The starting design was a 64-residue helical minibinder that rested its first and third helices against the target, a DinB-like domain-containing protein from Flavobacteriaceae. Every structure and binding outcome described here came from computation, not experiment.

Target sequence: MKVKYQKIDFPSKEEYPAYAEMYMQWVKKDNTLLHQLEEAMKETIRLVDSLSEQQLNLRYAPNKWSIKELLVHIIDDERIYGYRALAFARNDKTELPGFEQDDYANHSNASERSITNIMNEYIAVRESTITLFNGFSKDSLLRIGLANTNQTSVRALGYHILGHELHHVNMIKKVYLEQN

Starting binder sequence: MNHEQRMQALFEVFLEARKESDDKDEVFEIVRELAAENGSPFFPGDEEDLKITVFEFFDALNPQ

In silico complex, binder last:
Amino acid sequence: MKVKYQKIDFPSKEEYPAYAEMYMQWVKKDNTLLHQLEEAMKETIRLVDSLSEQQLNLRYAPNKWSIKELLVHIIDDERIYGYRALAFARNDKTELPGFEQDDYANHSNASERSITNIMNEYIAVRESTITLFNGFSKDSLLRIGLANTNQTSVRALGYHILGHELHHVNMIKKVYLEQN
Amino acid sequence: MNHEQRMQALFEVFLEARKESDDKDEVFEIVRELAAENGSPFFPGDEEDLKITVFEFFDALNPQ
């Protein structure tokens, strides 16, 4: 059963930390967040389906993440940003912590997981994100909360999830797979 | 610092470097020097990752 996606406007610059422009540059600013999240999922699945097990275990340098670890990092980031979005949409005033992504990757067990196991989690998390954001009111999408000392709106968190993934997918294509 | 905090700090250094130059290779060199001077390089031993990040900051603000 499929429901209509709500239009979620792209945030103004005051709604997210300025460094996040490195992620926001990857998204289309045509207010179609949920459609773009769905399309990004399809493209990521297509990319991963094209990779051999040897490629999935590639690191572009000795101390860098494998592609499997990077995929799990995308999932972890989406879960954390999704929780921030939920909390802020629910008007929770608690300041939420940051996370140390290298520690998360180091303890992810990603190299021992099958790609099917990883991608099943990826799809479930993405579907959860889409349904979460599609259920927010227009007013809650504008709410601002505090996470890791940064003020961020609910809708900005949604666009951050998208841009962060697109940034990493570009890293896979340009850095890991082109072998430059 | 966690990763998000390091990225925010690096962006602030980038903004100062961007005031000095319109050339992204020169901006990277200034950022690299400033990061080294602080004794807590945001990407120690990861000069390639620093360059990628600085170029992404540059491109995000100059999407021509």

Binder residues M7, Q8, F11 and F57 gathered around a largely nonpolar patch formed by target A18, Y19 and M22. Nearby, binder E4 made a salt bridge with target R84 and hydrogen bonds to target Y81 and N148. Further salt bridges joined binder R6 to target E100, and binder D46 and D49 to target K64. Each round began from the best design so far, called the parent.

## Round 1: N2D+F43G+E56Q

N2D+F43G+E56Q left computed binding about the same. In the binder's opening loop, D2 kept the hydrogen bond to target N148 and added packing and a backbone hydrogen bond with target F99. Q56 reproduced the contacts of E56, and position 43 had no stable target contact in either form. The parent was retained.

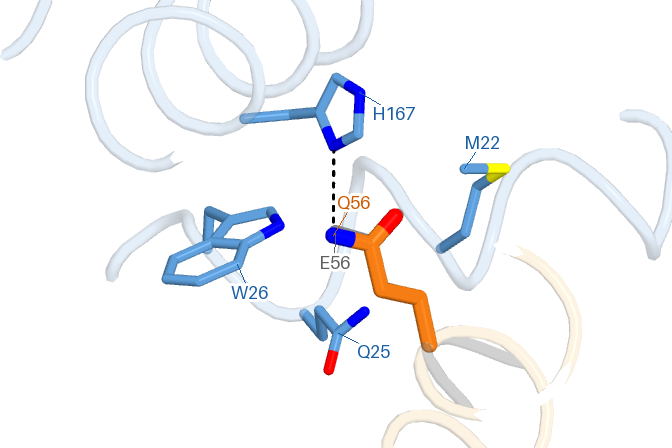
E56Q beside target M22, Q25, W26 and H167, with the old side chain gray, the new one orange and target residues blue. The close-ups each come from a single predicted structure, whose polar contacts are dashed; the text follows the consensus of the predictions, so the two can differ.

## Round 2: E4D

With E4D, computed binding went down sharply. Aspartate kept the negative charge on helix 1 and hydrogen-bonded to target Y19 and Y81, but lost the links to target R84 and N148. Being one methylene shorter, it probably could not reach them.

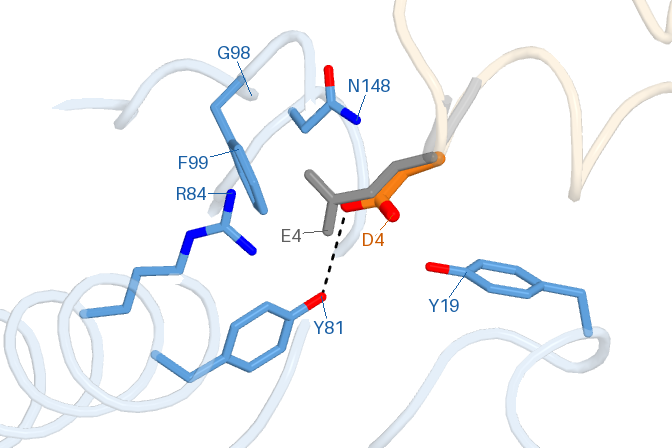
E4D among target Y19, Y81, R84 and N148.

## Round 3: R6K

R6K made little difference to predicted binding, and the parent stayed. Although still positive, the lysine on helix 1 did not maintain the salt bridge to target E100. That pair apparently contributed little, as is common when water competes for the charges.

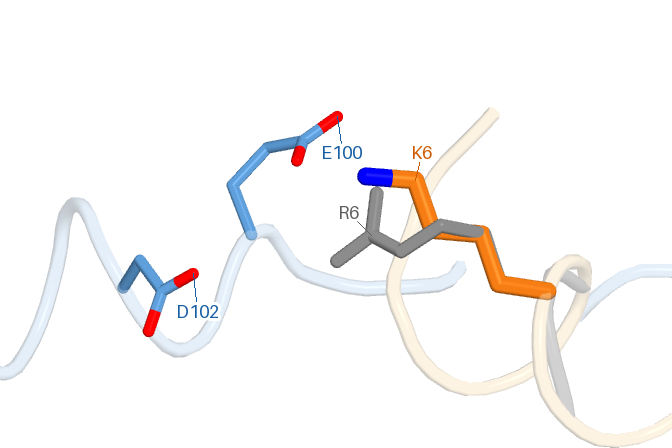
R6K near target E100 and D102.

## Round 4: E4R

E4R was predicted to diminish binding greatly. The variant could not be placed reliably on the target, so its contacts were unknown. A likely cause was charge reversal, which put a long, positive side chain where glutamate had paired with target R84.

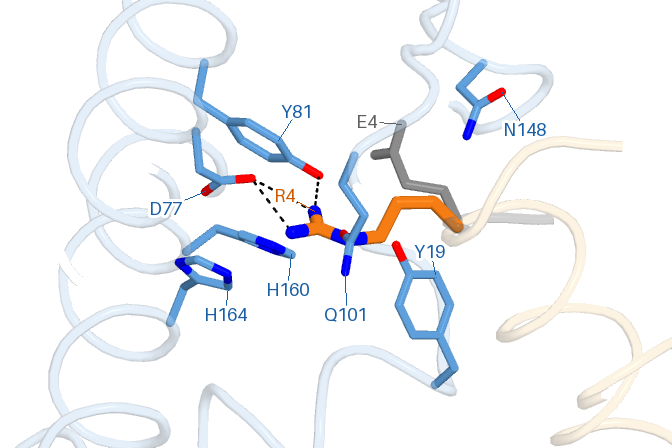
E4R with target Y19, D77, Y81 and N148.

## Round 5: F57V

Computed binding fell steeply with F57V. The phenylalanine on helix 3 had lain against target Y19 and M22, whereas valine only grazed M22, and binder A60 lost its contact with target E21. Valine is hydrophobic too, but it seemed too small to cover this patch.

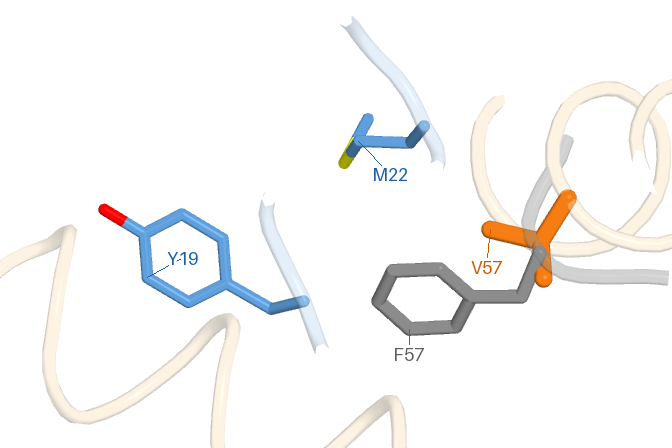
F57V facing target Y19 and M22.

## Round 6: A36E

After A36E, computed binding held roughly steady. Neither alanine nor glutamate made lasting contact with the target from this site on helix 2, which probably explained why the added charge was tolerated. The substitution was not kept.

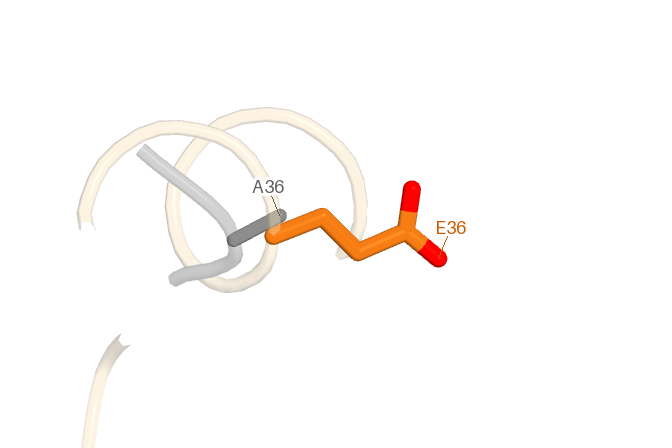
A36E, with no target residue near enough to draw.

## Round 7: R6K+F57V+A60S

R6K+F57V+A60S sent computed binding far down, and no dependable bound arrangement emerged. F57V had been very damaging alone and R6K nearly neutral, so the missing aromatic ring was the leading suspect. The effect of a polar serine at binder position 60, where alanine had touched target E21 and Q25, could not be separated.

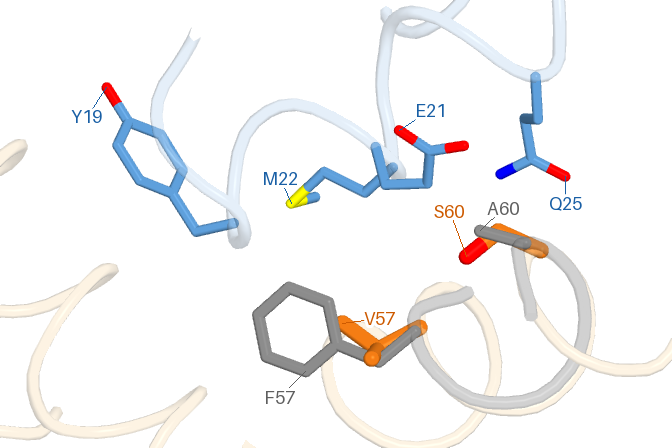
A60S and F57V with target Y19, E21, M22 and Q25.

## Round 8: E56Q

On its own, E56Q left predicted binding essentially unchanged. The glutamine on helix 3 kept the packing against target M22 and the backbone hydrogen bond with target Q25. It gained a further hydrogen bond to Q25, while its bond to target H167 gave way to packing. The negative charge appeared dispensable here, and the parent stood.

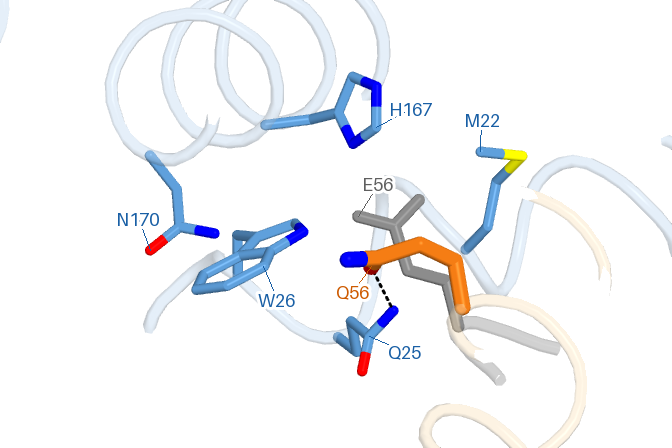
E56Q near target M22, Q25, H167 and N170.

## Round 9: N2Y+H3L+E4M

A large drop in computed binding followed N2Y+H3L+E4M, and the binder's placement became uncertain. In the parent, N2 had bonded to target N148 and H3 had leaned on target Q101. Methionine could not replace the salt bridge from binder E4 to target R84, a plausible cause, although the other substitutions may have contributed.

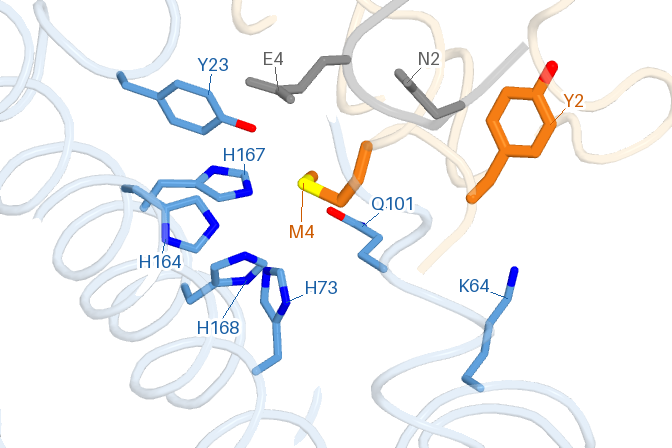
E4M and N2Y overlaid on the parent's pose, with target Y23, K64, Q101 and H167.

## Round 10: F57D

F57D was predicted to diminish binding severely, and gave no trustworthy model of the complex. Aspartate offered a small, charged group where a ring had covered target Y19 and M22. Together with the valine result, this suggested that the site needed a broad nonpolar surface.

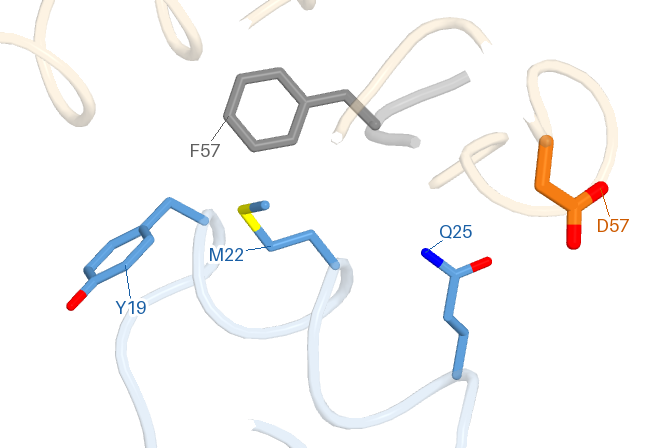
F57D superimposed on the parent's pose beside target Y19 and M22.

## Round 11: E4P+R6V+F11I

Computed binding went down heavily with E4P+R6V+F11I, and the new contacts could not be established. The substitutions removed the partners of target R84 and E100, along with the ring that had rested on target A18 and Y19. Proline might also have altered the start of helix 1, but the individual costs were unresolved.

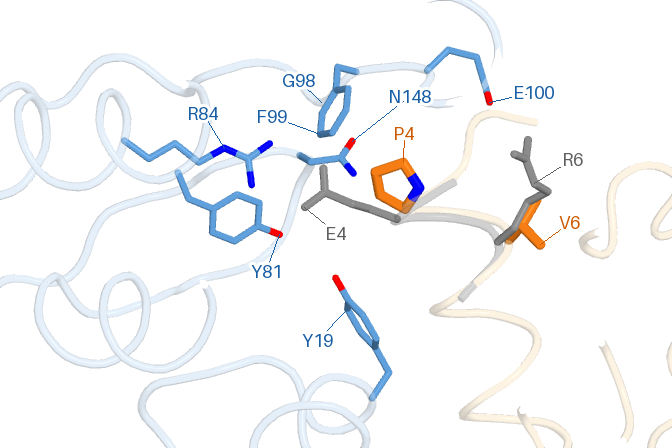
E4P and R6V laid onto the parent's pose near target Y81, R84, E100 and N148.

## Round 12: Q8W

Q8W brought no appreciable change in computed binding. Glutamine on helix 1 had touched target Y19, while tryptophan also spread over target P17 and A18 and hydrogen-bonded to target N150. The contacts did not explain why this wider footprint brought no gain, and the parent was kept.

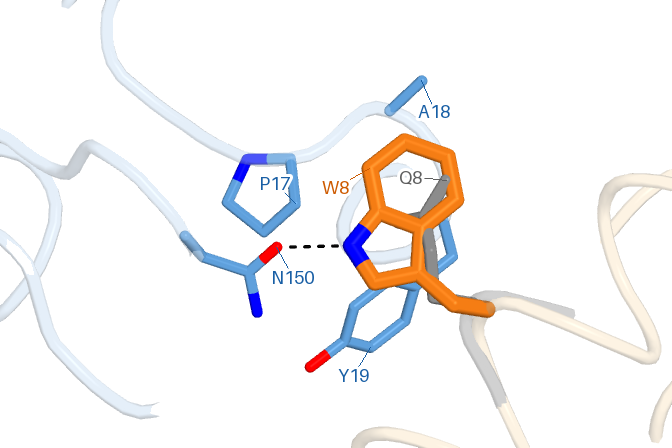
Q8W against target P17, A18, Y19 and N150.

## Round 13: E4D+E56Y+F57V

E4D+E56Y+F57V was predicted to diminish binding by a wide margin, with no settled position for the binder. Shortening E4 and shrinking F57 had each been costly alone, and probably hurt again. Tyrosine at binder position 56 did not rescue them, and its own effect remained unknown.

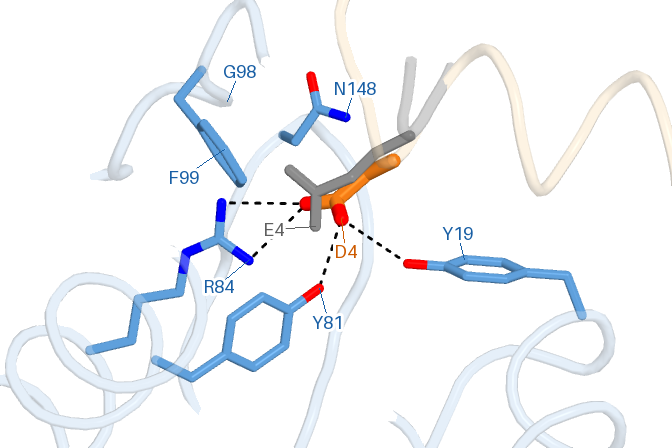
E4D with target Y19, Y81, R84 and N148.

## Round 14: H3F+F11V+A60E

With H3F+F11V+A60E, computed binding went down. Binder F3 still met target Q101 and V11 still met target A18 and Y19, but E60 held only target Q25, having lost E21. Elsewhere, binder L61 picked up target E21, while binder R6 and Q8 let go of target E100 and Y19, respectively. The fit seemed to have shifted broadly, and no single substitution could be blamed.

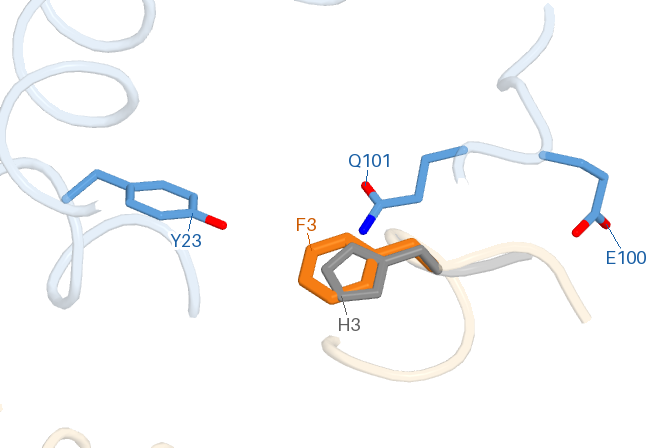
H3F beside target Y23, E100 and Q101.

## Round 15: N2D

N2D alone was predicted to boost binding, and the variant became the new parent. Aspartate kept the hydrogen bond to target N148 and settled against target F99 and E100. Binder Q5 gained a hydrogen bond to N148, while binder E4 stopped packing against that residue but stayed bonded to it.

Aspartate often stabilizes the start of a helix, and may have seated this end of the binder better against the target's loops. Round 1 had included N2D without a gain, so F43G or its combination with E56Q may have offset the benefit.

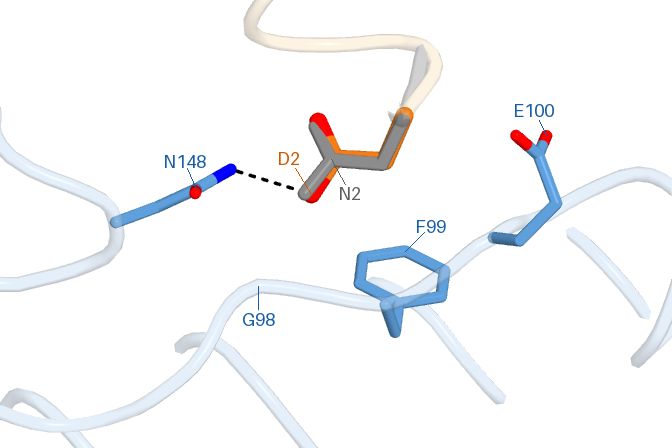
N2D alongside target G98, F99, E100 and N148.

## Round 16: D2Q+E4I+D49A

D2Q+E4I+D49A drove computed binding far below that of the new parent, and the complex could not be modelled with confidence. The substitutions removed the acidic groups that had engaged target N148, Y81, R84, Y60 and K64. Earlier rounds pointed to the loss of binder E4 as a sufficient cause, leaving the importance of binder D49 open.

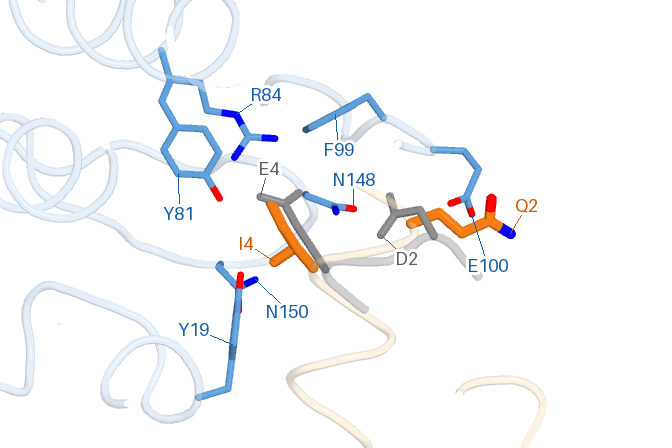
E4I and D2Q overlaid on the parent's pose, with target Y81, R84, F99, E100 and N148.

## Round 17: Q8N+I52Y+E56Q

Computed binding went up with Q8N+I52Y+E56Q, and all three joined N2D in the parent. Binder N8 stayed against target Y19 and added a hydrogen bond to target N150. On helix 3, I52 had touched target M171, whereas Y52 lay against target H167. Binder Q56 packed against target M22 and H167 and hydrogen-bonded to target Q25.

An aromatic ring can pair well with histidine, so better packing around H167 was one plausible reason. Still, the gain belonged to the set: E56Q alone had been neutral, and so had Q8W, which also reached N150.

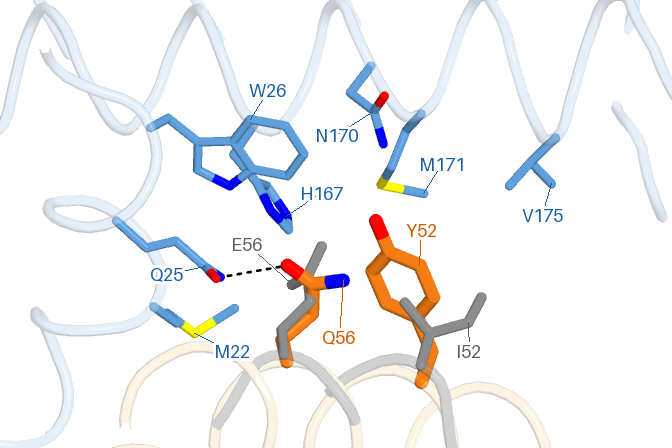
E56Q and I52Y with target M22, Q25, H167 and M171.

## Round 18: T53V

Predicted binding stayed about level with T53V. Neither threonine nor the similarly sized valine engaged the target consistently from this helix 3 position. Binder D2 lost its contact with target F99 at no evident cost, and the substitution was not carried forward.

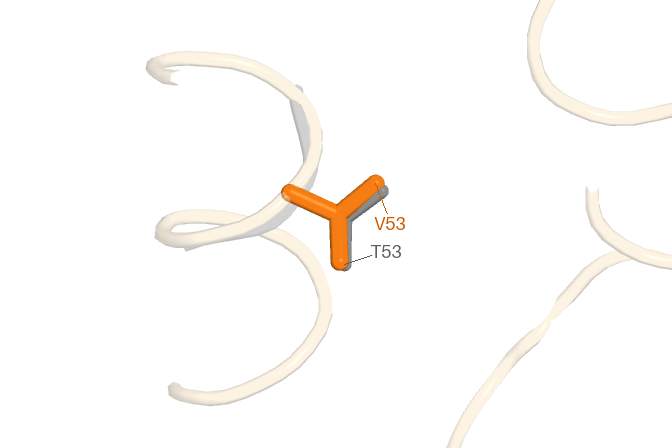
T53V, with no target residue within drawing range.

## The final design

The best design was the round 17 variant, carrying N2D+Q8N+I52Y+E56Q. Its computed binding was far above that of the starting design, and its interface was predicted with confidence.

Final binder sequence: MDHEQRMNALFEVFLEARKESDDKDEVFEIVRELAAENGSPFFPGDEEDLKYTVFQFFDALNPQ

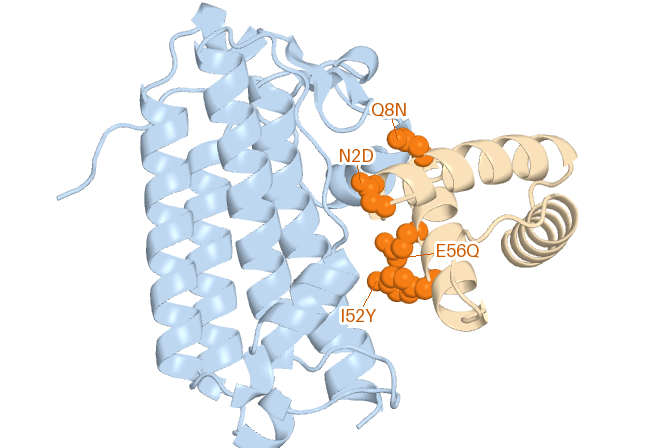
The whole final complex, with the target pale blue, the binder pale orange and the side chains from N2D+Q8N+I52Y+E56Q as orange spheres.

## What the target wanted

Above all, the predictions favored glutamate at binder position 4 and a large hydrophobic side chain at position 57. E4 appeared to supply both the charge and the reach to engage target R84, Y81 and N148. F57 covered target Y19 and M22, sharing the nonpolar patch with binder M7 and F11, whose separate contributions were not tested.

Around these anchors, the predictions favored aspartate at binder position 2, against the target's loops. They also favored, as a group, binder N8 offering an amide to target N150, and binder Y52 and Q56 offering a ring and a neutral amide beside target H167. Binder positions 6, 36 and 53 tolerated the single substitutions tried, and extra bulk at position 8 brought no predicted benefit.

The changes to avoid were shortening binder E4, removing or reversing its charge, and replacing binder F57 with a small or charged residue. Every variant that altered either anchor suffered a large loss of computed binding.